# A nanobody against a bacterial DUF5619 domain

The surface covered by this nanobody consists of an exposed β-strand, the loops at its ends and a neighbouring helix, with hydrophobic side chains lying between strand and helix. It belongs to a bacterial DUF5619 domain-containing protein. All structures and effects described here are computed from models of the interface, not measured.

Target sequence: METCVPLRRDMLVNPVDIRVDDPSLDFAAAKKIADEAARRISPDATLLAWFDRKEGAFSPVWGCSGRAKPSWLVYAESRGGNIVIDINDEAYVFVYLG

Starting nanobody: QVQLQESGGGLVQPGGSLRLSCAASGDNFDAYSYGWYRQAPGHQRELVAVKFSDSVELYTESVKGRFTISRDNARKMVYLQMNSLKPEDTAVYYCNAERREERGGSLIEYDYWGQGTQVTVSS

Predicted complex (target, then binder):
Amino acid sequence: METCVPLRRDMLVNPVDIRVDDPSLDFAAAKKIADEAARRISPDATLLAWFDRKEGAFSPVWGCSGRAKPSWLVYAESRGGNIVIDINDEAYVFVYLG
Amino acid sequence: QVQLQESGGGLVQPGGSLRLSCAASGDNFDAYSYGWYRQAPGHQRELVAVKFSDSVELYTESVKGRFTISRDNARKMVYLQMNSLKPEDTAVYYCNAERREERGGSLIEYDYWGQGTQVTVSS
């Protein structure tokens, strides 16, 4: 059974919001920005999970389990993820352990 | 070298507004990202907002939608517009300028802070 719960903002705990006024923003650029933001919060931040709405891509790839949250977000929370970077209203989301 | 001087703090009622200013002096204003941090008594200093460039800005959840960071490159000024203020916004607010560069394989970090300006939100 593979029914994936779409990401909603209210699923994010204490997100740090980043606004990027650049219509050409892609995943690589978003990740660089998120990494820098995470470093300002915790110098040793380690990326646990990410989501790219435009491409419909995410990591880690984990089957949909029927949980209340996307599996990549459940994974990151189970690993202690405590830094949530939300770029352009969930266009990209990155979760770090810091 | 960058020197930062904050101003604009004060006493304001809940729901009110305040605009903090940070005057930056020194070379290479455009090369830095500028941030506002705050520290309340008994708490660690926390990030509030960052202006990474003219097109990239960051806000923590507690201030999103209420605070706006901006900068004026010609006047070498950084601003924090604070609207819909709440008692929990009471803190000393610090302006920060940060730049990182790689030189000969080493990462060099430039990190400058103002002295802070008090914001008090109470009736």
């Amino acid at each position: 059974m593979e029914t994936c719960v779409p990401l909603r903002r209210d699923m994010l705990v204490n997100p740090v919001d980043i606004r990027v006024d650049d219509p050409s923003l892609d995943f690589a650029a978003a990740k660089k920005i998120a990494d820098e933001a995470a470093r300002r919060i915790s110098p040793d931040a380690t990326l646990l999970a990410w989501f790219d709405r435009k491409e419909g891509a995410f990591s880690p790839v984990w089957g949909c389990s029927g949980r209340a949250k996307p599996s990549w977000l459940v994974y990151a929370e189970s690993r202690g993820g405590n830094i949530v970077i939300d770029i352009n209203d969930e266009a990209y989301v990155f979760v770090y352990l810091g | 070298q960058v020197q930062l001087q904050e101003s604009g703090g004060g006493l304001v009622q809940p729901g009110g507004s305040l605009r903090l200013s940070c005057a930056a002096s020194g070379d290479n204003f455009d090369a830095y990202s500028y941030g506002w941090y705050r520290q309340a008594p008994g708490h660690q200093r926390e990030l509030v907002a960052v202006k990474f460039s003219d097109s990239v800005e960051l806000y923590t959840e507690s201030v999103k939608g209420r605070f706006t960071i901006s900068r004026d490159n010609a006047r070498k000024m950084v601003y924090l517009q604070m609207n819909s203020l709440k008692p929990e916004d009471t803190a000393v607010y610090y302006c920060n300028a940060e730049r990182r560069e790689e030189r000969g394989g080493s990462l060099i970090e430039y990190d400058y802070w103002g002295q802070g300006t008090q914001v008090t939100v109470s009736s």

Residues are numbered sequentially along each chain, not by an antibody scheme. The nanobody's CDR2 runs alongside target strand V16 to V20, while residues from all three CDRs meet the helix carrying E36, R39 and R40. Each mutant changes the nanobody and is compared with the incumbent, the best design so far.

## Around R40 and along the strand edge

E98A, in CDR3, is predicted to bind worse than the starting design. The glutamate forms salt bridges with target R39 and R40 and rests against R40, although it also sits near the like-charged E36. Alanine only grazes R40, so relief from that repulsion apparently does not make up for the lost contact.

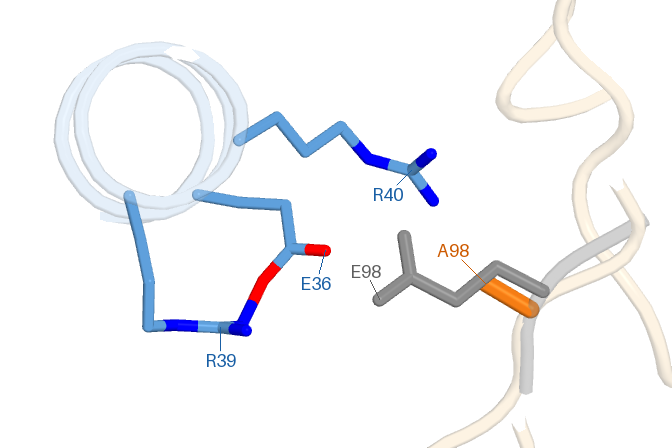
E98A beside target E36, R39 and R40, with the old side chain in gray, the new one in orange and target residues in blue. Each close-up shows one of several predicted models, with close polar atoms joined by dashes; the text goes by what most predictions agree on, which may be fewer bonds.

S55G, in CDR2, is predicted to bind far more weakly. The serine lies against target D21 and shares a backbone hydrogen bond with it, whereas the mutant cannot be placed reliably on the target. Glycine could make the same bond, so the cause may be its greater flexibility or the missing side chain.

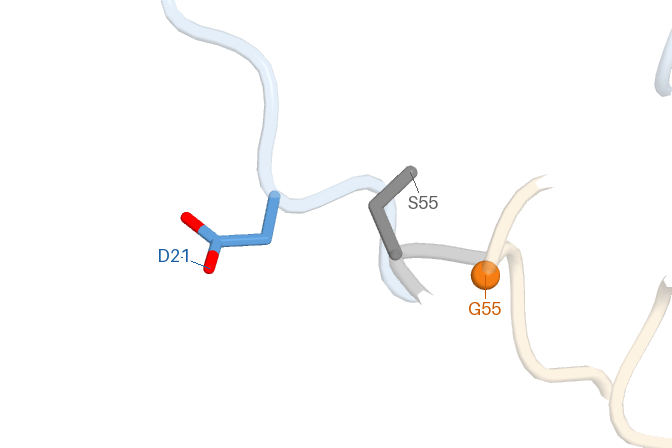
S55G laid onto the earlier design's pose, near target D21.

With V50A, also in CDR2, predicted binding improves, and this mutant becomes the incumbent. Valine presses against target R40, while alanine hardly reaches it. Elsewhere, nanobody F52 gains contact with target I33, and framework E61 forms a salt bridge with target R9, though it also approaches the like-charged D17. The smaller side chain may let the surfaces settle together differently.

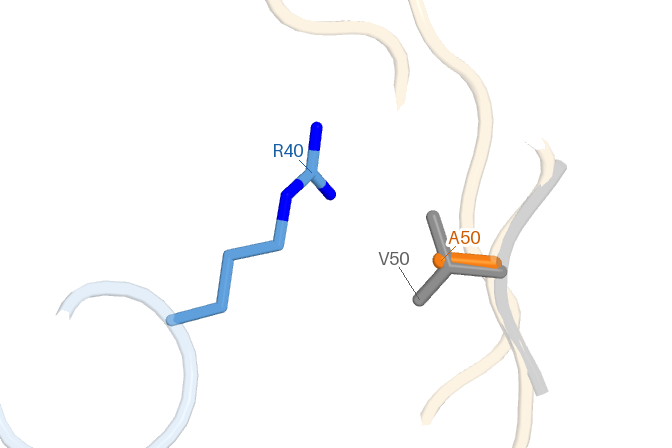
V50A next to target R40.

L58N is predicted to bind much worse. This CDR2 leucine nestles against target V16, I18 and A37, bridging strand and helix. Asparagine leaves the model without a dependable placement, plausibly because a polar amide suits this hydrophobic patch poorly.

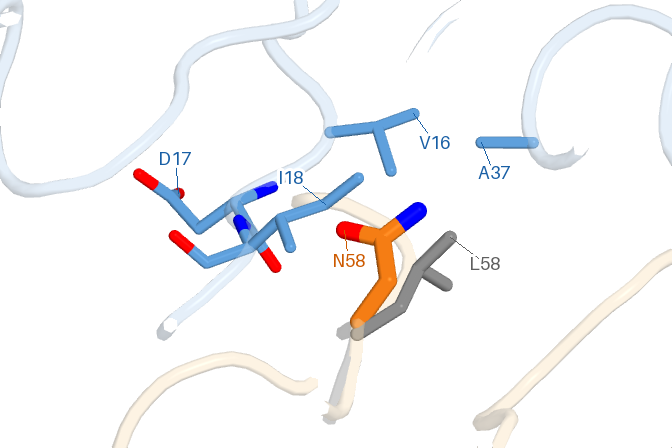
L58N laid onto the earlier design's pose, with target V16, D17, I18 and A37.

Weaker binding is also predicted for S33T in CDR1. Serine hydrogen-bonds to target R40, but threonine simply leans on it. The added methyl group may keep the hydroxyl from adopting a useful orientation.

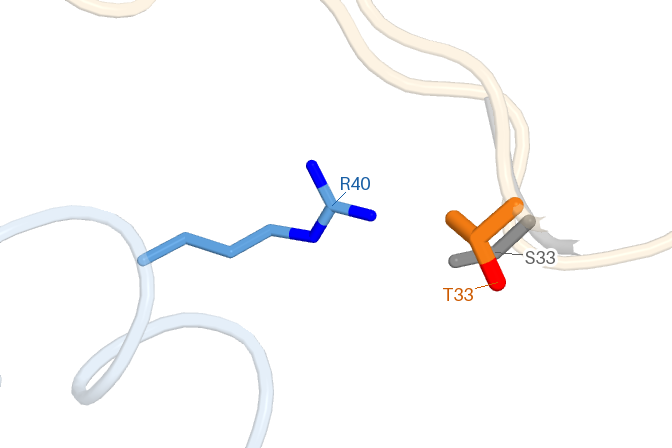
S33T beside target R40.

E98L is predicted to bind about as well as the incumbent and is not kept. Leucine gives up the salt bridges to target R39 and R40, but stays in contact with R40 and removes the repulsion from E36. Framework Y37 also gains hydrogen bonds to R40, including its backbone. These gains seem to balance the losses, so charge at position 98 appears dispensable.

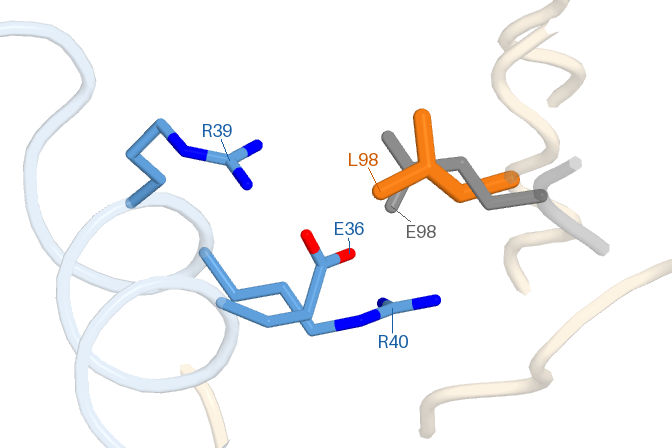
E98L among target E36, R39 and R40.

S55G, now made in the V50A background, is again predicted to bind far worse. The serine's backbone bond and contact with target D21 give way to an uncertain model of the complex, suggesting that V50A does not ease the need for a side chain here.

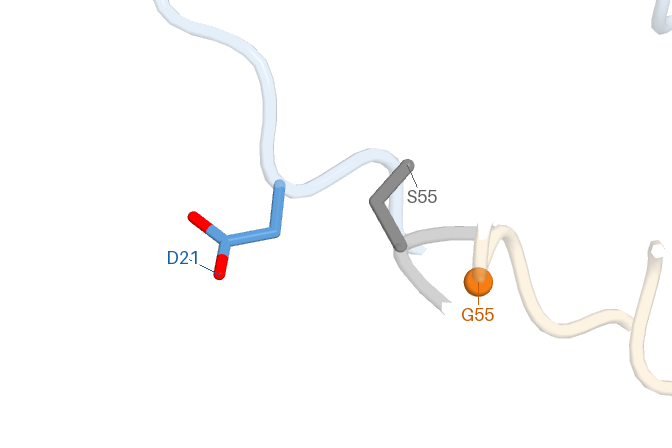
S55G near target D21, overlaid on the earlier design's pose.

## CDR3 and the helix arginines

E98D is predicted to bind more tightly and joins V50A in the incumbent. The shorter aspartate keeps the salt bridge to target R39 and the contact with R40, remains near E36, and loses the bridge to R40. Nanobody E109 gains a salt bridge with R39, while S33 loses its hydrogen bond to R40.

The gain may come from this rearrangement around R39. Glutamate, leucine and aspartate all rest against R40, a contact that alanine nearly loses.

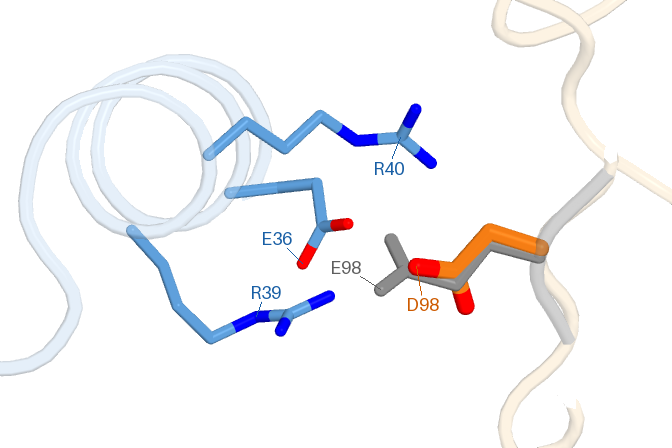
E98D with target E36, R39 and R40.

For N96H, in CDR3, the prediction is weaker binding. The asparagine hydrogen-bonds to target R40 in the starting design, but in the incumbent it only brushes that residue, as does histidine. Nanobody D98 even gains a salt bridge with R40, and K64 gains contact with target R9. The contacts do not explain the decline.

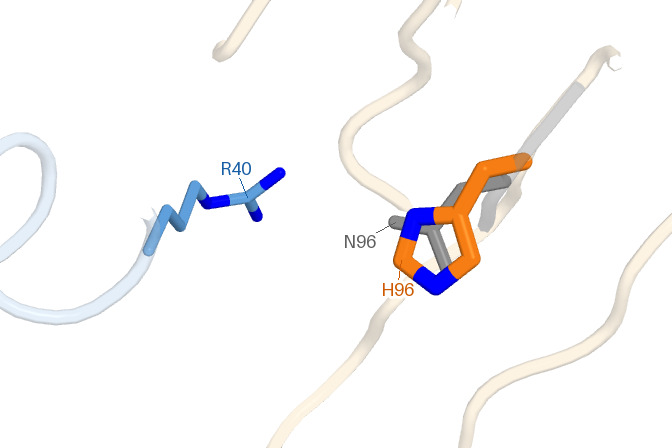
N96H near target R40.

## CDR2 between strand and helix

E57I leaves predicted binding essentially unchanged, and the incumbent stays. Glutamate and isoleucine make the same backbone hydrogen bond with target R19. When strands pair through their main chains, the identity of a side chain can matter little.

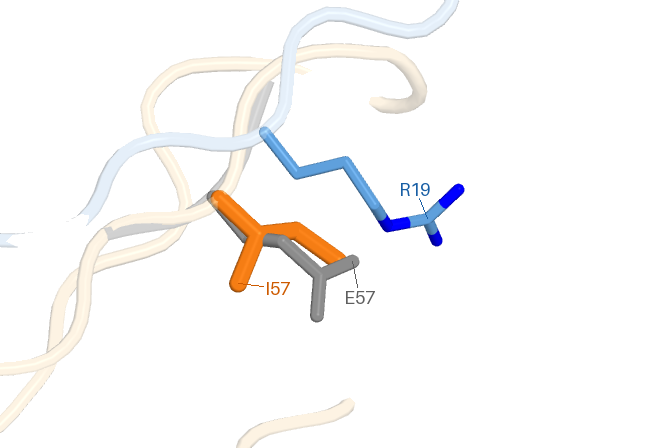
E57I alongside target R19.

One position earlier, V56L is predicted to bind far more weakly. Valine fits against target V20 and I33, but the leucine mutant has no trustworthy binding arrangement. Both residues are hydrophobic, which points to size or shape: valine is shorter, and its β-branching favors strand conformations.

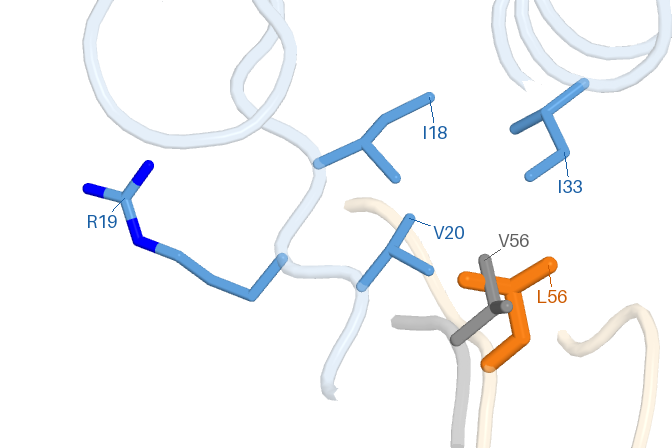
V56L with target I18, R19, V20 and I33.

F52Q is predicted to bind better and becomes the incumbent, together with V50A and E98D. Phenylalanine lies across target I33, E36, A37 and R40. Glutamine keeps contact with E36 and hydrogen-bonds to R40 and to the backbone of I33 and A37. Its amide can both donate and accept hydrogen bonds, which probably suits this partly polar stretch of helix.

The neighbours adjust too. Nanobody S33 now hydrogen-bonds to target E36 and Y37 to R40, and L47 settles against R40. The salt bridges from nanobody D98 and E109 to target R39 disappear, as does one from R100 to E36, yet the overall prediction improves.

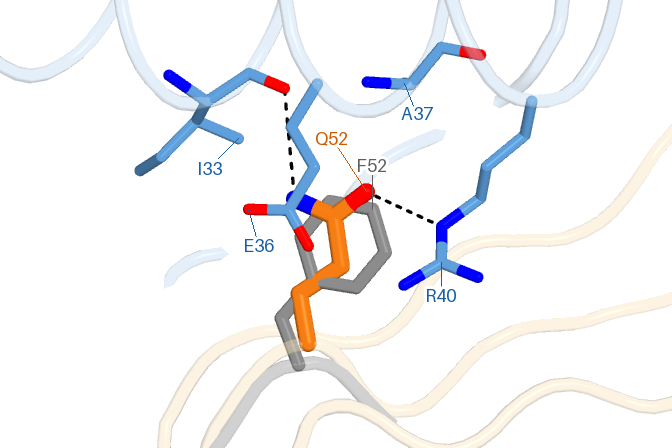
F52Q against target I33, E36, A37 and R40.

V56Q is predicted to bind much more weakly. Valine's fit against target V20 and I33 is replaced by a complex that cannot be modelled with confidence. Glutamine is polar and, like leucine, longer than valine, consistent with a site that prefers a compact hydrophobic group.

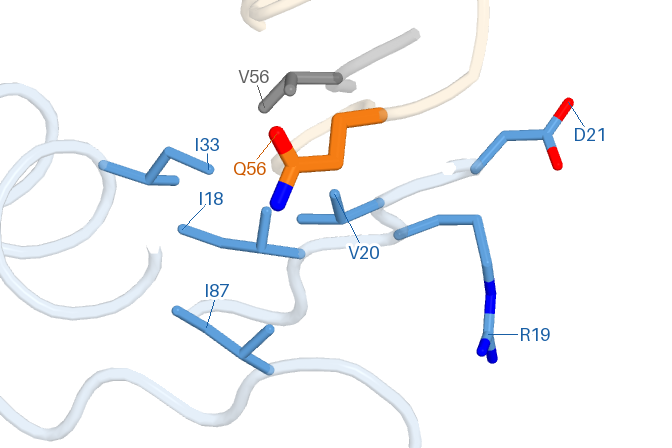
V56Q laid onto the earlier design's pose, with target I18, R19, V20, D21, I33 and I87.

A large drop in binding is predicted for L58Y. Tyrosine touches the same target residues as leucine: V16, I18 and A37. However, nanobody L47 loses contact with target I41, A50 with R40, and Q52 loses its bond to the A37 backbone. New hydrogen bonds from S33 to R40 and contact between Q52 and I33 do not compensate. The bulky ring may shift the nanobody against the helix.

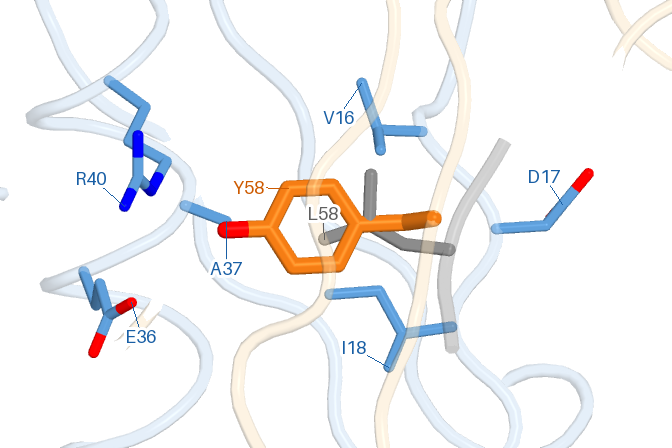
L58Y with target V16, D17, I18, E36, A37 and R40.

L58H, too, is predicted to bind far worse. Where leucine covers target V16, I18 and A37, histidine yields no reliable placement. Its flat, polar ring is probably a poor match in both shape and chemistry.

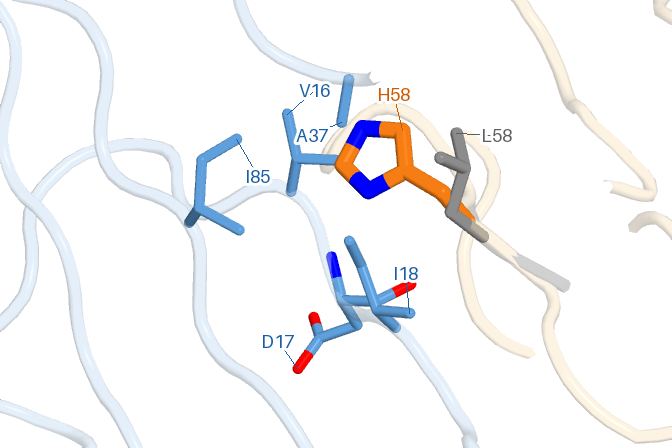
L58H overlaid on the earlier design's pose, with target V16, D17, I18, A37 and I85.

L58N, repeated in the current incumbent, is again predicted to bind much more weakly. Without leucine against target V16, I18 and A37, the model is once more uncertain. Asparagine is close to leucine in size, so polarity is the likelier problem.

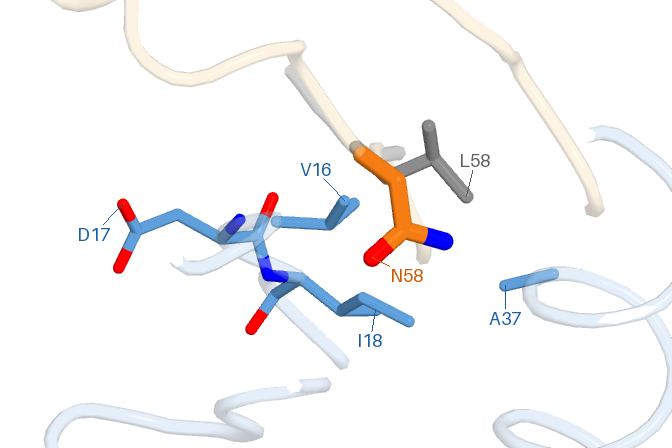
L58N near target V16, D17, I18 and A37, laid onto the earlier design's pose.

E57Q is predicted to bind about the same and is not carried forward. Glutamine preserves the backbone hydrogen bond to target R19 and adds some contact with that residue. As with isoleucine, losing the negative charge seems to make little difference.

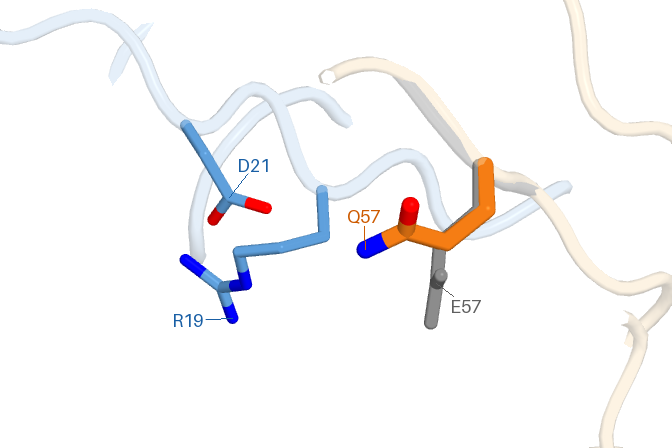
E57Q beside target R19 and D21.

## The interface as a whole

The best design carries V50A, F52Q and E98D. It is predicted to bind far better than the starting nanobody, and its interface is modelled with confidence.

Final nanobody: QVQLQESGGGLVQPGGSLRLSCAASGDNFDAYSYGWYRQAPGHQRELVAAKQSDSVELYTESVKGRFTISRDNARKMVYLQMNSLKPEDTAVYYCNADRREERGGSLIEYDYWGQGTQVTVSS

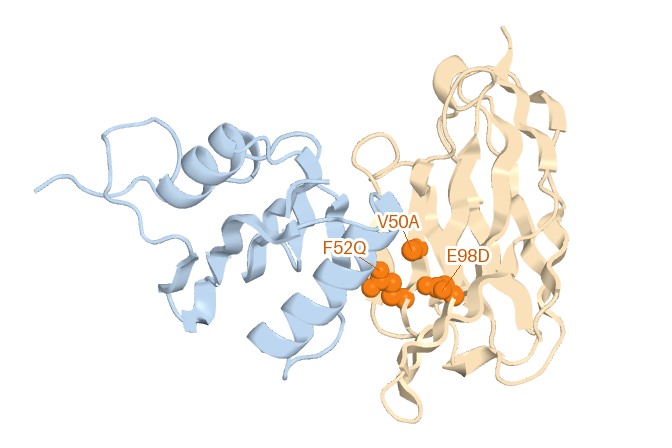
The final complex, with the target in pale blue, the nanobody in pale orange and the side chains that differ from the start as orange spheres.

Along the target's strand, the predictions favor backbone pairing of nanobody S55, E57 and Y59 with target D21, R19 and D17. Position 57 accepts glutamate, glutamine or isoleucine, but glycine at 55 is best avoided. Framework E61 and K64 extend the interface to target N14 and D17, although neither is tested by substitution.

Between strand and helix, the predictions favor closely fitted aliphatic side chains: valine at nanobody position 56 against target V20 and I33, and leucine at 58 against V16, I18 and A37. Avoid longer side chains at 56, and polar or aromatic ones at 58.

On the helix, the predictions favor a small alanine at nanobody position 50 and a hydrogen-bonding glutamine at 52, which surround target R40 together with Y37 and L47. Serine is preferred to threonine at 33, and asparagine to histidine at 96. Aspartate does best at 98, where alanine is unfavorable, though the final model has no salt bridge there. Overall, this target appears to reward strand pairing, a snug hydrophobic fit and well-placed hydrogen bonds more than additional charge pairs.